User: The target is an IPT/TIG domain-containing protein from Nonomuraea, possibly just one domain of it, and the binder is a 68-residue minibinder.

Target: MPLKIGNFNPDRGKPRDLIRITGEGFVRGTQVIFFPDREGYDVTVKTAGELTVKVPEVVETGVIHLRNPDGESSSSTKSFTVQEPPIYITQLKPTSGQVGEKIIIAGHGFDLNGRKGTVKFGSYVATQIDWSSDILIRATIPANARAGEVHIEVATHHGTARSPQPFTIK

Starting binder: NNNISDYERRFLEKKIRKKLRIRFWLLERMEYLREKEGKKGEKEIAKLDKEYQKNFDEVIKLFEKLDQ

Structure prediction before any mutation:
């Protein structure tokens, strides 16, 4: 049987989730490639028409591609949807500063699309924010902030995210 | 401040976006292992932490270019 991907279930998930794939031509050594180029792991070929696979780290929403050792390949028609928070903070630069200094907050979900957003340094609300990007914003440490260790919070219509790193107000 | 081109700025932002996404999933994976596997997951956490630290250094370098 030629290699052919039929369906997969569930059609959305996150890294480490188990996905069942049906089709034709599955063999020992069939690879499962998640978008854009990430190989799934723990592939278990149950029959020539059914396998299971675990979603790898660093995947994006997109089609699933199968590849056999003989070079045959097949791509799905529907996309596997990666579930991730619609907003998150992954990086601060720097991680300390004095009132009045600007810092970079990096992550995802900072697009305002005409709506309001807020940035807090602990309990202190920033009033000077450059919302120029959905992944990088710049916020000035508020003048009323007192020295101490806080976490930065960004809120948009996508939700609220808290920095994984602490931030030191000097 | 060296003026970087619009193309170069977009290229750097694309690289940063990818690395921030990698950092998010590395953090999520390590947290999952701590919660669900305890001591059994420690070898994998150490491997992931090494990758996380490498990714962190690279992101810092890219931010330095954007700040110029």
């Amino acid at each position: 049987m030629p290699l052919k991907i039929g369906n997969f279930n569930p059609d959305r998930g996150k890294p480490r989730d188990l996905i069942r794939i049906t089709g034709e031509g599955f063999v020992r050594g069939t690879q499962v490639i998640f978008f854009p180029d990430r190989e799934g792991y723990d592939v278990t070929v149950k029959t020539a028409g059914e396998l299971t696979v675990k979603v790898p780290e660093v995947v994006e929403t997109g089609v699933i591609h199968l590849r056999n050792p003989d070079g045959e390949s097949s791509s799905s028609t529907k996309s596997f949807t990666v579930q991730e928070p619609p907003i998150y903070i992954t990086q601060l630069k720097p991680t300390s500063g004095q009132v009045g200094e600007k810092i970079i907050i990096a992550g995802h979900g900072f697009d305002l699309n005409g709506r309001k957003g807020t940035v807090k340094f602990g309990s202190y609300v920033a009033t000077q924010i450059d919302w120029s990007s959905d992944i990088l914003i710049r916020a000035t440490i508020p003048a009323n902030a007192r020295a101490g260790e806080v976490h930065i919070e960004v809120a948009t219509h996508h939700g609220t995210a808290r920095s994984p790193q602490p931030f030191t107000i000097k | 401040n060296n003026n970087i081109s619009d193309y170069e700025r977009r290229f750097l932002e694309k690289k940063i976006r990818k690395k921030l996404r990698i950092r998010f999933w590395l953090l999520e994976r390590m947290e999952y292992l701590r919660e669900k596997e305890g001591k059994k997951g420690e070898k994998e956490i150490a491997k992931l932490d090494k990758e996380y630290q490498k990714n962190f250094d690279e992101v810092i370098k890219l931010f330095e270019k954007l700040d110029q």

What is the site like?

Expert: It spans target strands and loops, mixing nonpolar residues such as Y88, I135 and L136 with charged ones such as R16, E57 and R138. The binder meets it with two helices. Every structure and binding outcome here is predicted, not measured. Each trial is compared with the parent sequence, the best design so far.

User: The first trial makes F24N, F56V and F63I. Is that a stronger or weaker binder?

Expert: Much weaker, by prediction. In the parent, F24 in helix 1 rests on target P85 and Y88. In helix 2, F56 touches target Q91, and F63 covers Q91, K93, A106 and L136. With all three rings gone, no reliable pose emerges.

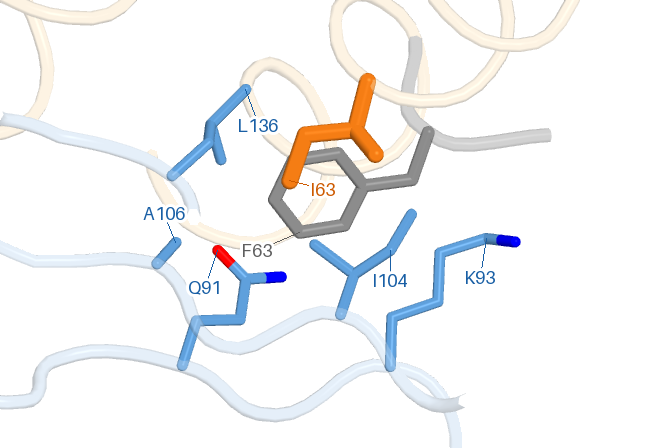
F63I near target Q91, K93, A106 and L136, with the old side chain gray, the new one orange and target residues blue. Only one of the repeated predictions is pictured each time, with dashes for its possible hydrogen bonds; some don't hold up in repeat predictions, and the text doesn't count them.

User: What's the verdict on F24N, F56V and I60N?

Expert: Unfavorable, with far weaker predicted binding. I60 in helix 2 only grazes target Q91 and K93. The pose is again uncertain, so keeping F63 is not enough for this combination.

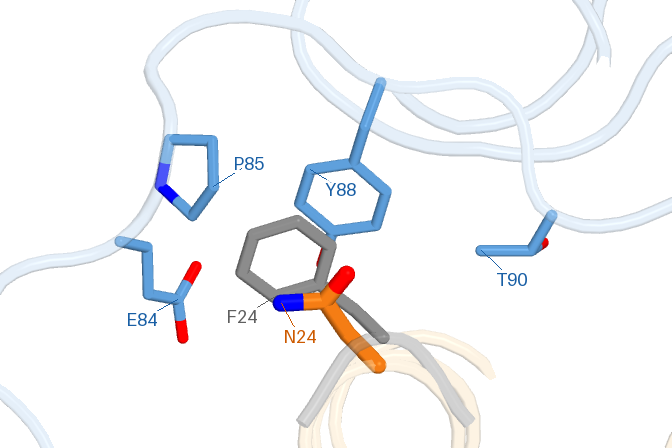
F24N near target P85 and Y88.

User: Do I16W and F63Q make the binder less sticky?

Expert: Yes, much less in the prediction, with no dependable pose. I16 in helix 1 has no stable contact to lose. A polar glutamine may replace F63's broad packing poorly, though the bulky tryptophan could also interfere.

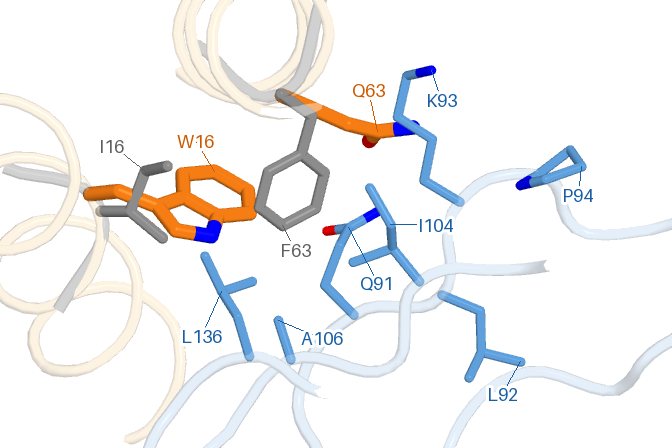
F63Q and I16W laid onto the parent's pose, near target Q91, K93, A106 and L136.

User: Could R21K and F24V cost some grip?

Expert: Yes, the predicted grip loosens greatly, and the pose is unresolved. R21 in helix 1 hydrogen-bonds to the target's V59 backbone and forms a salt bridge with E84. Lysine keeps the charge but may not manage both, and its effect can't be separated from valine's.

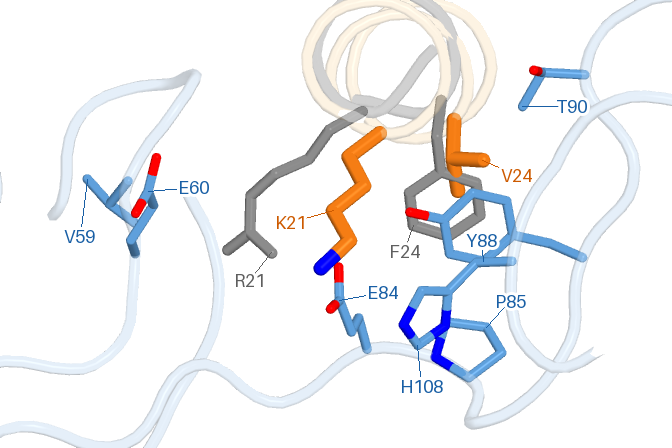
R21K and F24V laid onto the parent's pose, near target V59, E84, P85 and Y88.

User: Is the R29E, F56S variant stronger or weaker?

Expert: Stronger, as modelled. R29 in helix 1 pairs with target E57 but sits near the positive R16. Glutamate reverses this, bridging to R16 while lying near E57. S56 gives up the packing on target Q91. Pairing with R16 may be the better trade, though neither edit is tested alone. This becomes the parent sequence.

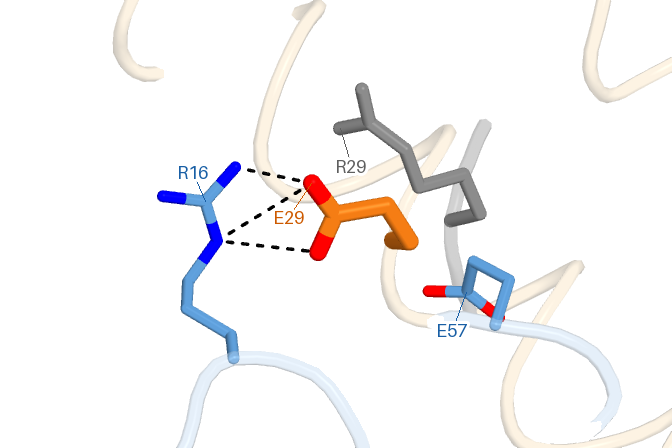
R29E beside target R16 and E57.

User: How do E28M and I60N fare?

Expert: Unfavorably, with much weaker binding expected. Position 28 in helix 1 goes from no stable contact to brushing target R16, and N60 gains a hydrogen bond to target Q91. Binder R21 and F24 lose some packing, but the contacts hardly explain so large a drop.

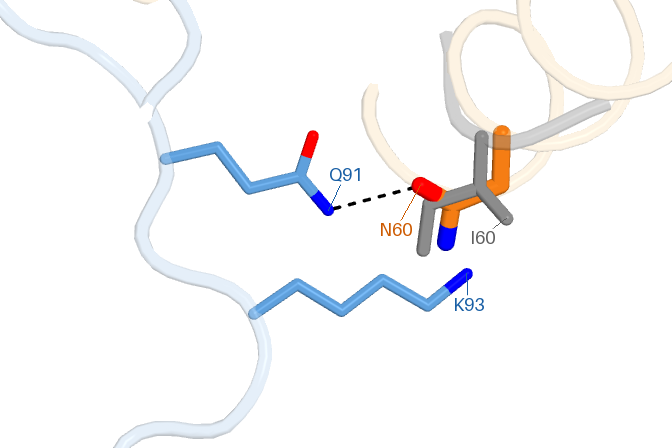
I60N near target Q91 and K93, with the old binder laid onto the new pose.

User: With E28M and K40R, is it less sticky?

Expert: Yes, far less, by prediction. M28 skims target E57, and position 40 in helix 2 stays off the interface. The pose shifts, and binder K18 loses its salt bridge to target E60. E28M is common to these two declines, making it a suspect.

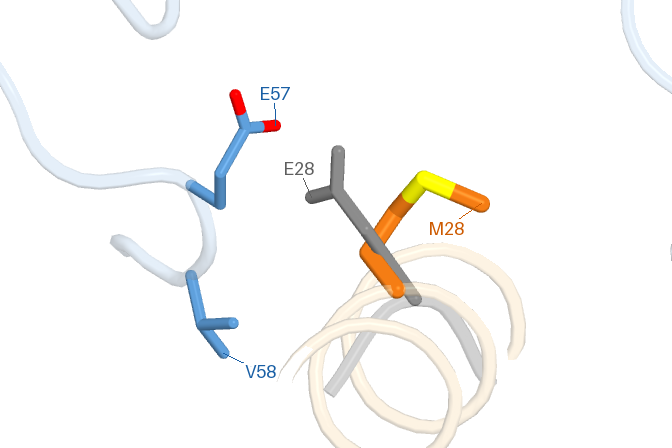
E28M near target E57 and V58, with the old binder laid onto the new pose.

User: Could L26V, L27F and E28K loosen the grip?

Expert: Yes, the computed grip loosens. In helix 1, the shorter V26 loses leucine's contact with target E57. Position 27 goes from grazing target Y88 to packing on P164, and K28 finds no partner. The binder shifts, again breaking its K18 salt bridge.

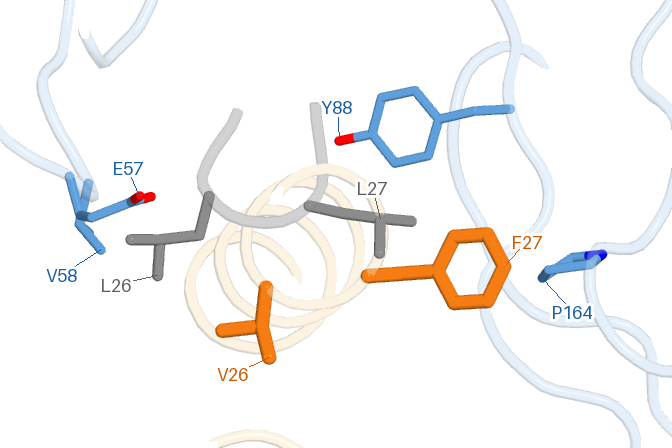
L26V and L27F near target E57, Y88 and P164.

User: Stronger or weaker with K18Y, I22S and L48Y?

Expert: Weaker, the prediction says. In helix 1, Y18 replaces the salt bridge to target E60 with a hydrogen bond, and S22 trades packing on target V58 for a hydrogen bond to E57. Position 48 in helix 2 stays marginal. The new bonds may not repay the lost charge pair and nonpolar contact.

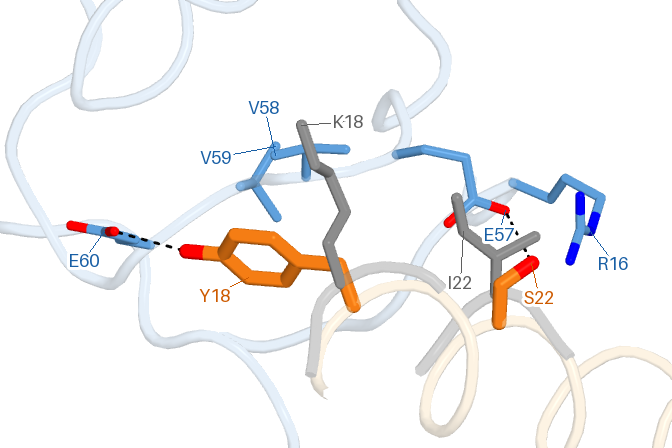
K18Y and I22S near target E57, V58 and E60, with the old binder laid onto the new pose.

User: What's the verdict on E28K and E29K?

Expert: Unfavorable, with weaker predicted binding. K28 has no steady partner, while K29 loses the bridge to target R16 and settles on V58 in a shifted pose. Two added positive charges probably sit poorly near R16.

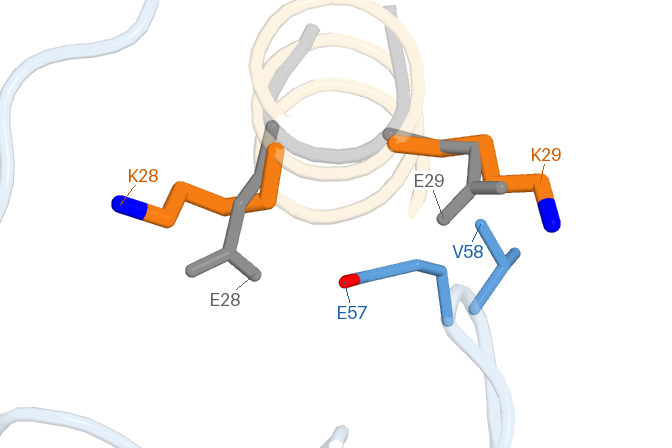
E29K and E28K near target E57 and V58, with the old binder laid onto the new pose.

User: Do R23F, E28Y and E29A reduce stickiness?

Expert: No, it is predicted to be about equally sticky. In helix 1, F23 keeps arginine's contact with target T90 and adds Q91, while Y28 reaches target K14 and P15. A29 loses the R16 bridge, which the new packing may offset. The parent stays.

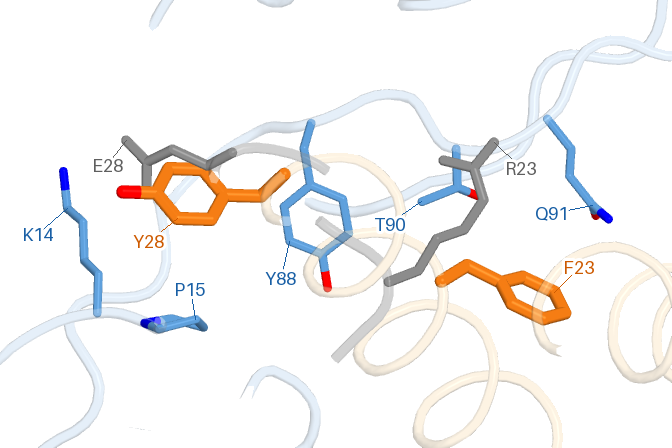
R23F and E28Y near target K14, P15, T90 and Q91.

User: Could E13L, W25K and L27M cost some grip?

Expert: Yes, the modelled grip loosens. In helix 1, W25 lies against target K14, P15, Q83 and P85 and hydrogen-bonds to the Q83 backbone. In a shifted pose, K25 instead touches V58 and V59 and pairs with E84. L13 slackens the contact with target I135, and M27 reaches T90 and P164. Losing the broad ring is a plausible cause.

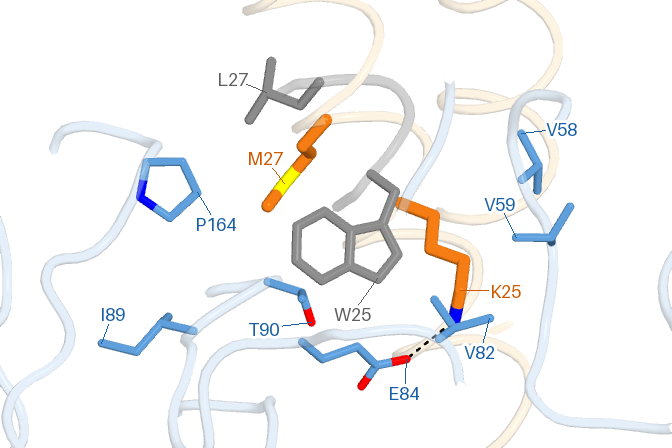
W25K and L27M near target V58, E84, T90 and P164.

User: Is the I22Y, F24H, W25I variant stronger or weaker?

Expert: Far weaker, as computed. Y22 still meets target V58, and H24 keeps P85 and Y88 but loses P86. I25 only brushes target E57 and V58 as the pose moves. Nonpolar character alone seems unable to replace tryptophan.

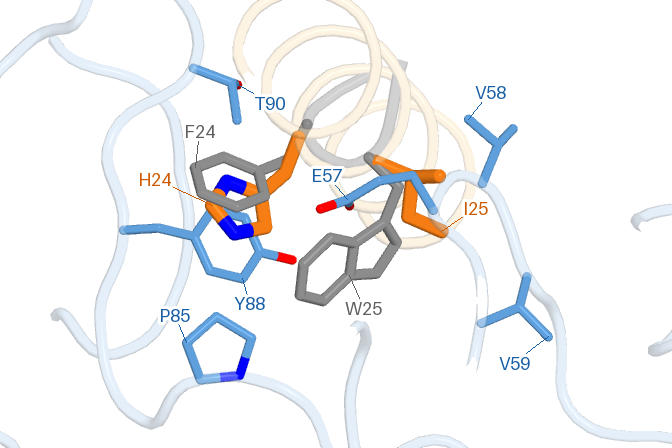
W25I and F24H near target E57, V58, P85 and Y88, with the old binder laid onto the new pose.

User: What's the verdict on R23S, F24N and G41A?

Expert: Favorable, with stronger predicted binding. S23 still touches target T90, and N24 keeps Y88 while releasing P85 and P86. The pose shifts, bringing binder R17 onto target I135 and L27 onto T90. Smaller side chains may let helix 1 settle better, and A41, away from the target, may steady helix 2. F24N also appears in two earlier setbacks, so context seems to matter. This becomes the parent sequence.

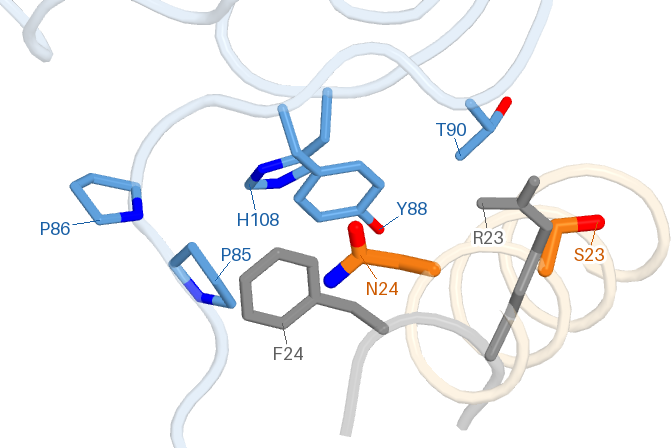
F24N and R23S near target P85, Y88 and T90.

User: Is it less sticky with I16Y, N24W and I60E?

Expert: Yes, much less, by prediction. Y16 goes beyond isoleucine's light touch, packing on target I135 and L136 and bonding to the I135 backbone. W24 spreads from target Y88 to K14 and Q83 through P85, and E60 turns packing on target K93 into a salt bridge. Binder K18 loses its own bridge, but the contacts leave the large drop mostly unexplained.

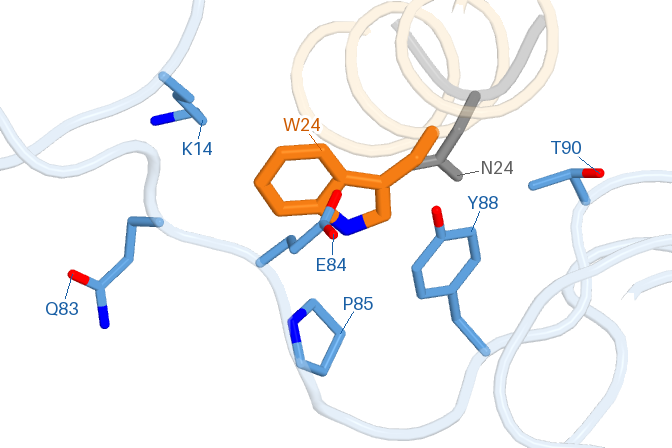
N24W near target K14, E84, P85 and Y88.

User: Could K14R, N24H and S56A loosen the grip?

Expert: No, the expected grip is about the same. Binder position 14 in helix 1 stays off the target, and H24 adds target P85 to Y88. A56 keeps the parent's hydrogen bond to target Q91, which uses the binder's backbone and needs no hydroxyl. The parent stays.

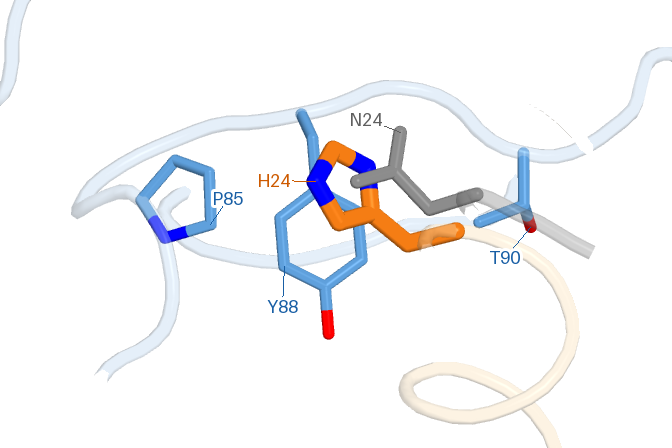
N24H near target P85 and Y88.

User: Stronger or weaker with E13L and D67E?

Expert: Neither, as predicted binding is equivalent. Position 13, now without a stable contact, barely reaches target I135 as leucine. In helix 2, E67 preserves the salt bridge to target R138, so either acid appears to serve. The parent stays.

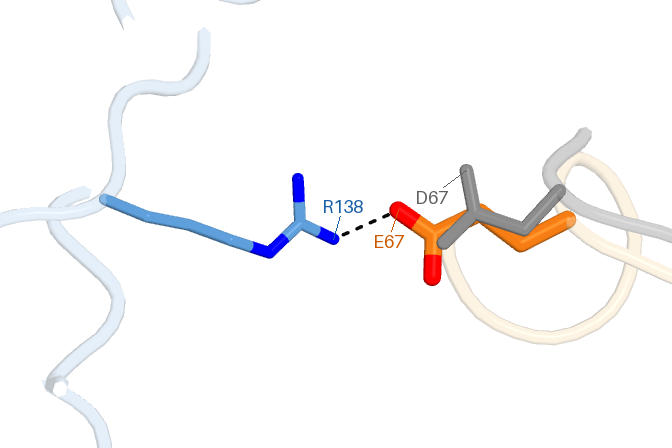
D67E beside target R138.

User: What's the verdict on I16T, S56G and F63Y?

Expert: Unfavorable, with weaker modelled binding. T16 packs more fully on target I135, while G56 loses the backbone bond to Q91. Y63 keeps target L136 and gains I104 and a hydrogen bond to R138, but leaves I135. That displacement, or glycine's flexibility in a helix, could be responsible.

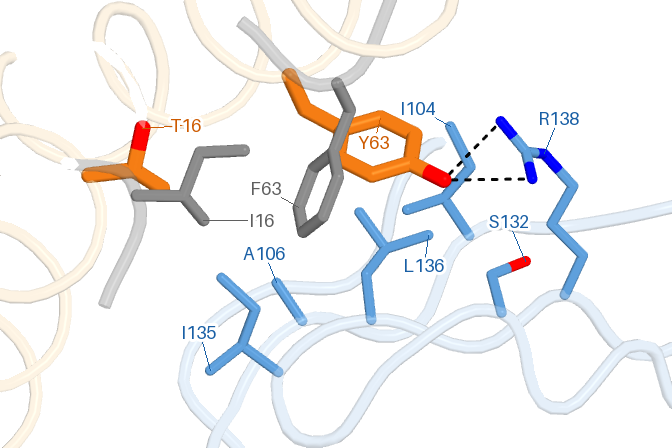
F63Y and I16T near target I104, I135, L136 and R138.

User: Which design is best overall?

Expert: The one carrying R23S, F24N, R29E, G41A and F56S. It is predicted to bind far better than the start, with a confidently modelled interface.

Best design: NNNISDYERRFLEKKIRKKLRISNWLLEEMEYLREKEGKKAEKEIAKLDKEYQKNSDEVIKLFEKLDQ

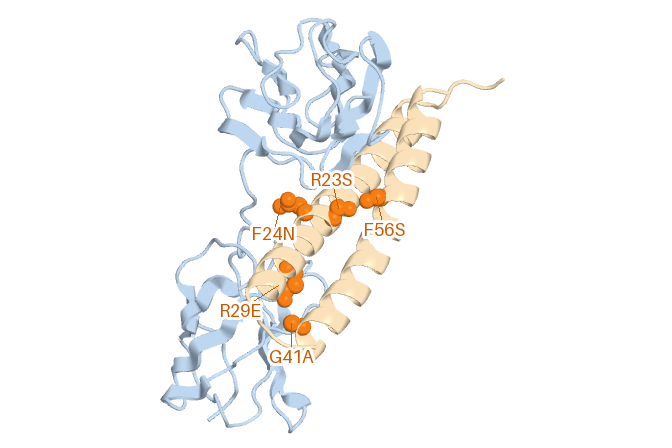
The whole final complex, with the target pale blue, the binder pale orange and side chains that differ from the start as orange spheres.

User: What does this target want from a binder?

Expert: The predictions favor nonpolar packing flanked by charge pairs. Binder L20 and L27 cover target T90, I22 meets V58, W25 lies on P15 and E57, I60 rests on K93, and F63 covers I135 and L136. Positive side chains at binder 17 and 18 pair with target D134 and E60, while acids at 29 and 67 pair with R16 and R138.

Small serine or alanine suits binder 56, near target Q91. Serine at 23 and asparagine or histidine at 24 fit beside target T90 and Y88, depending on the surrounding sequence.

The predictions discourage replacing binder W25, I60 or F63, and placing methionine or lysine at 28 or a positive charge at 29. These edits come in groups, so individual blame remains an inference, and extra contacts alone do not promise stronger predicted binding.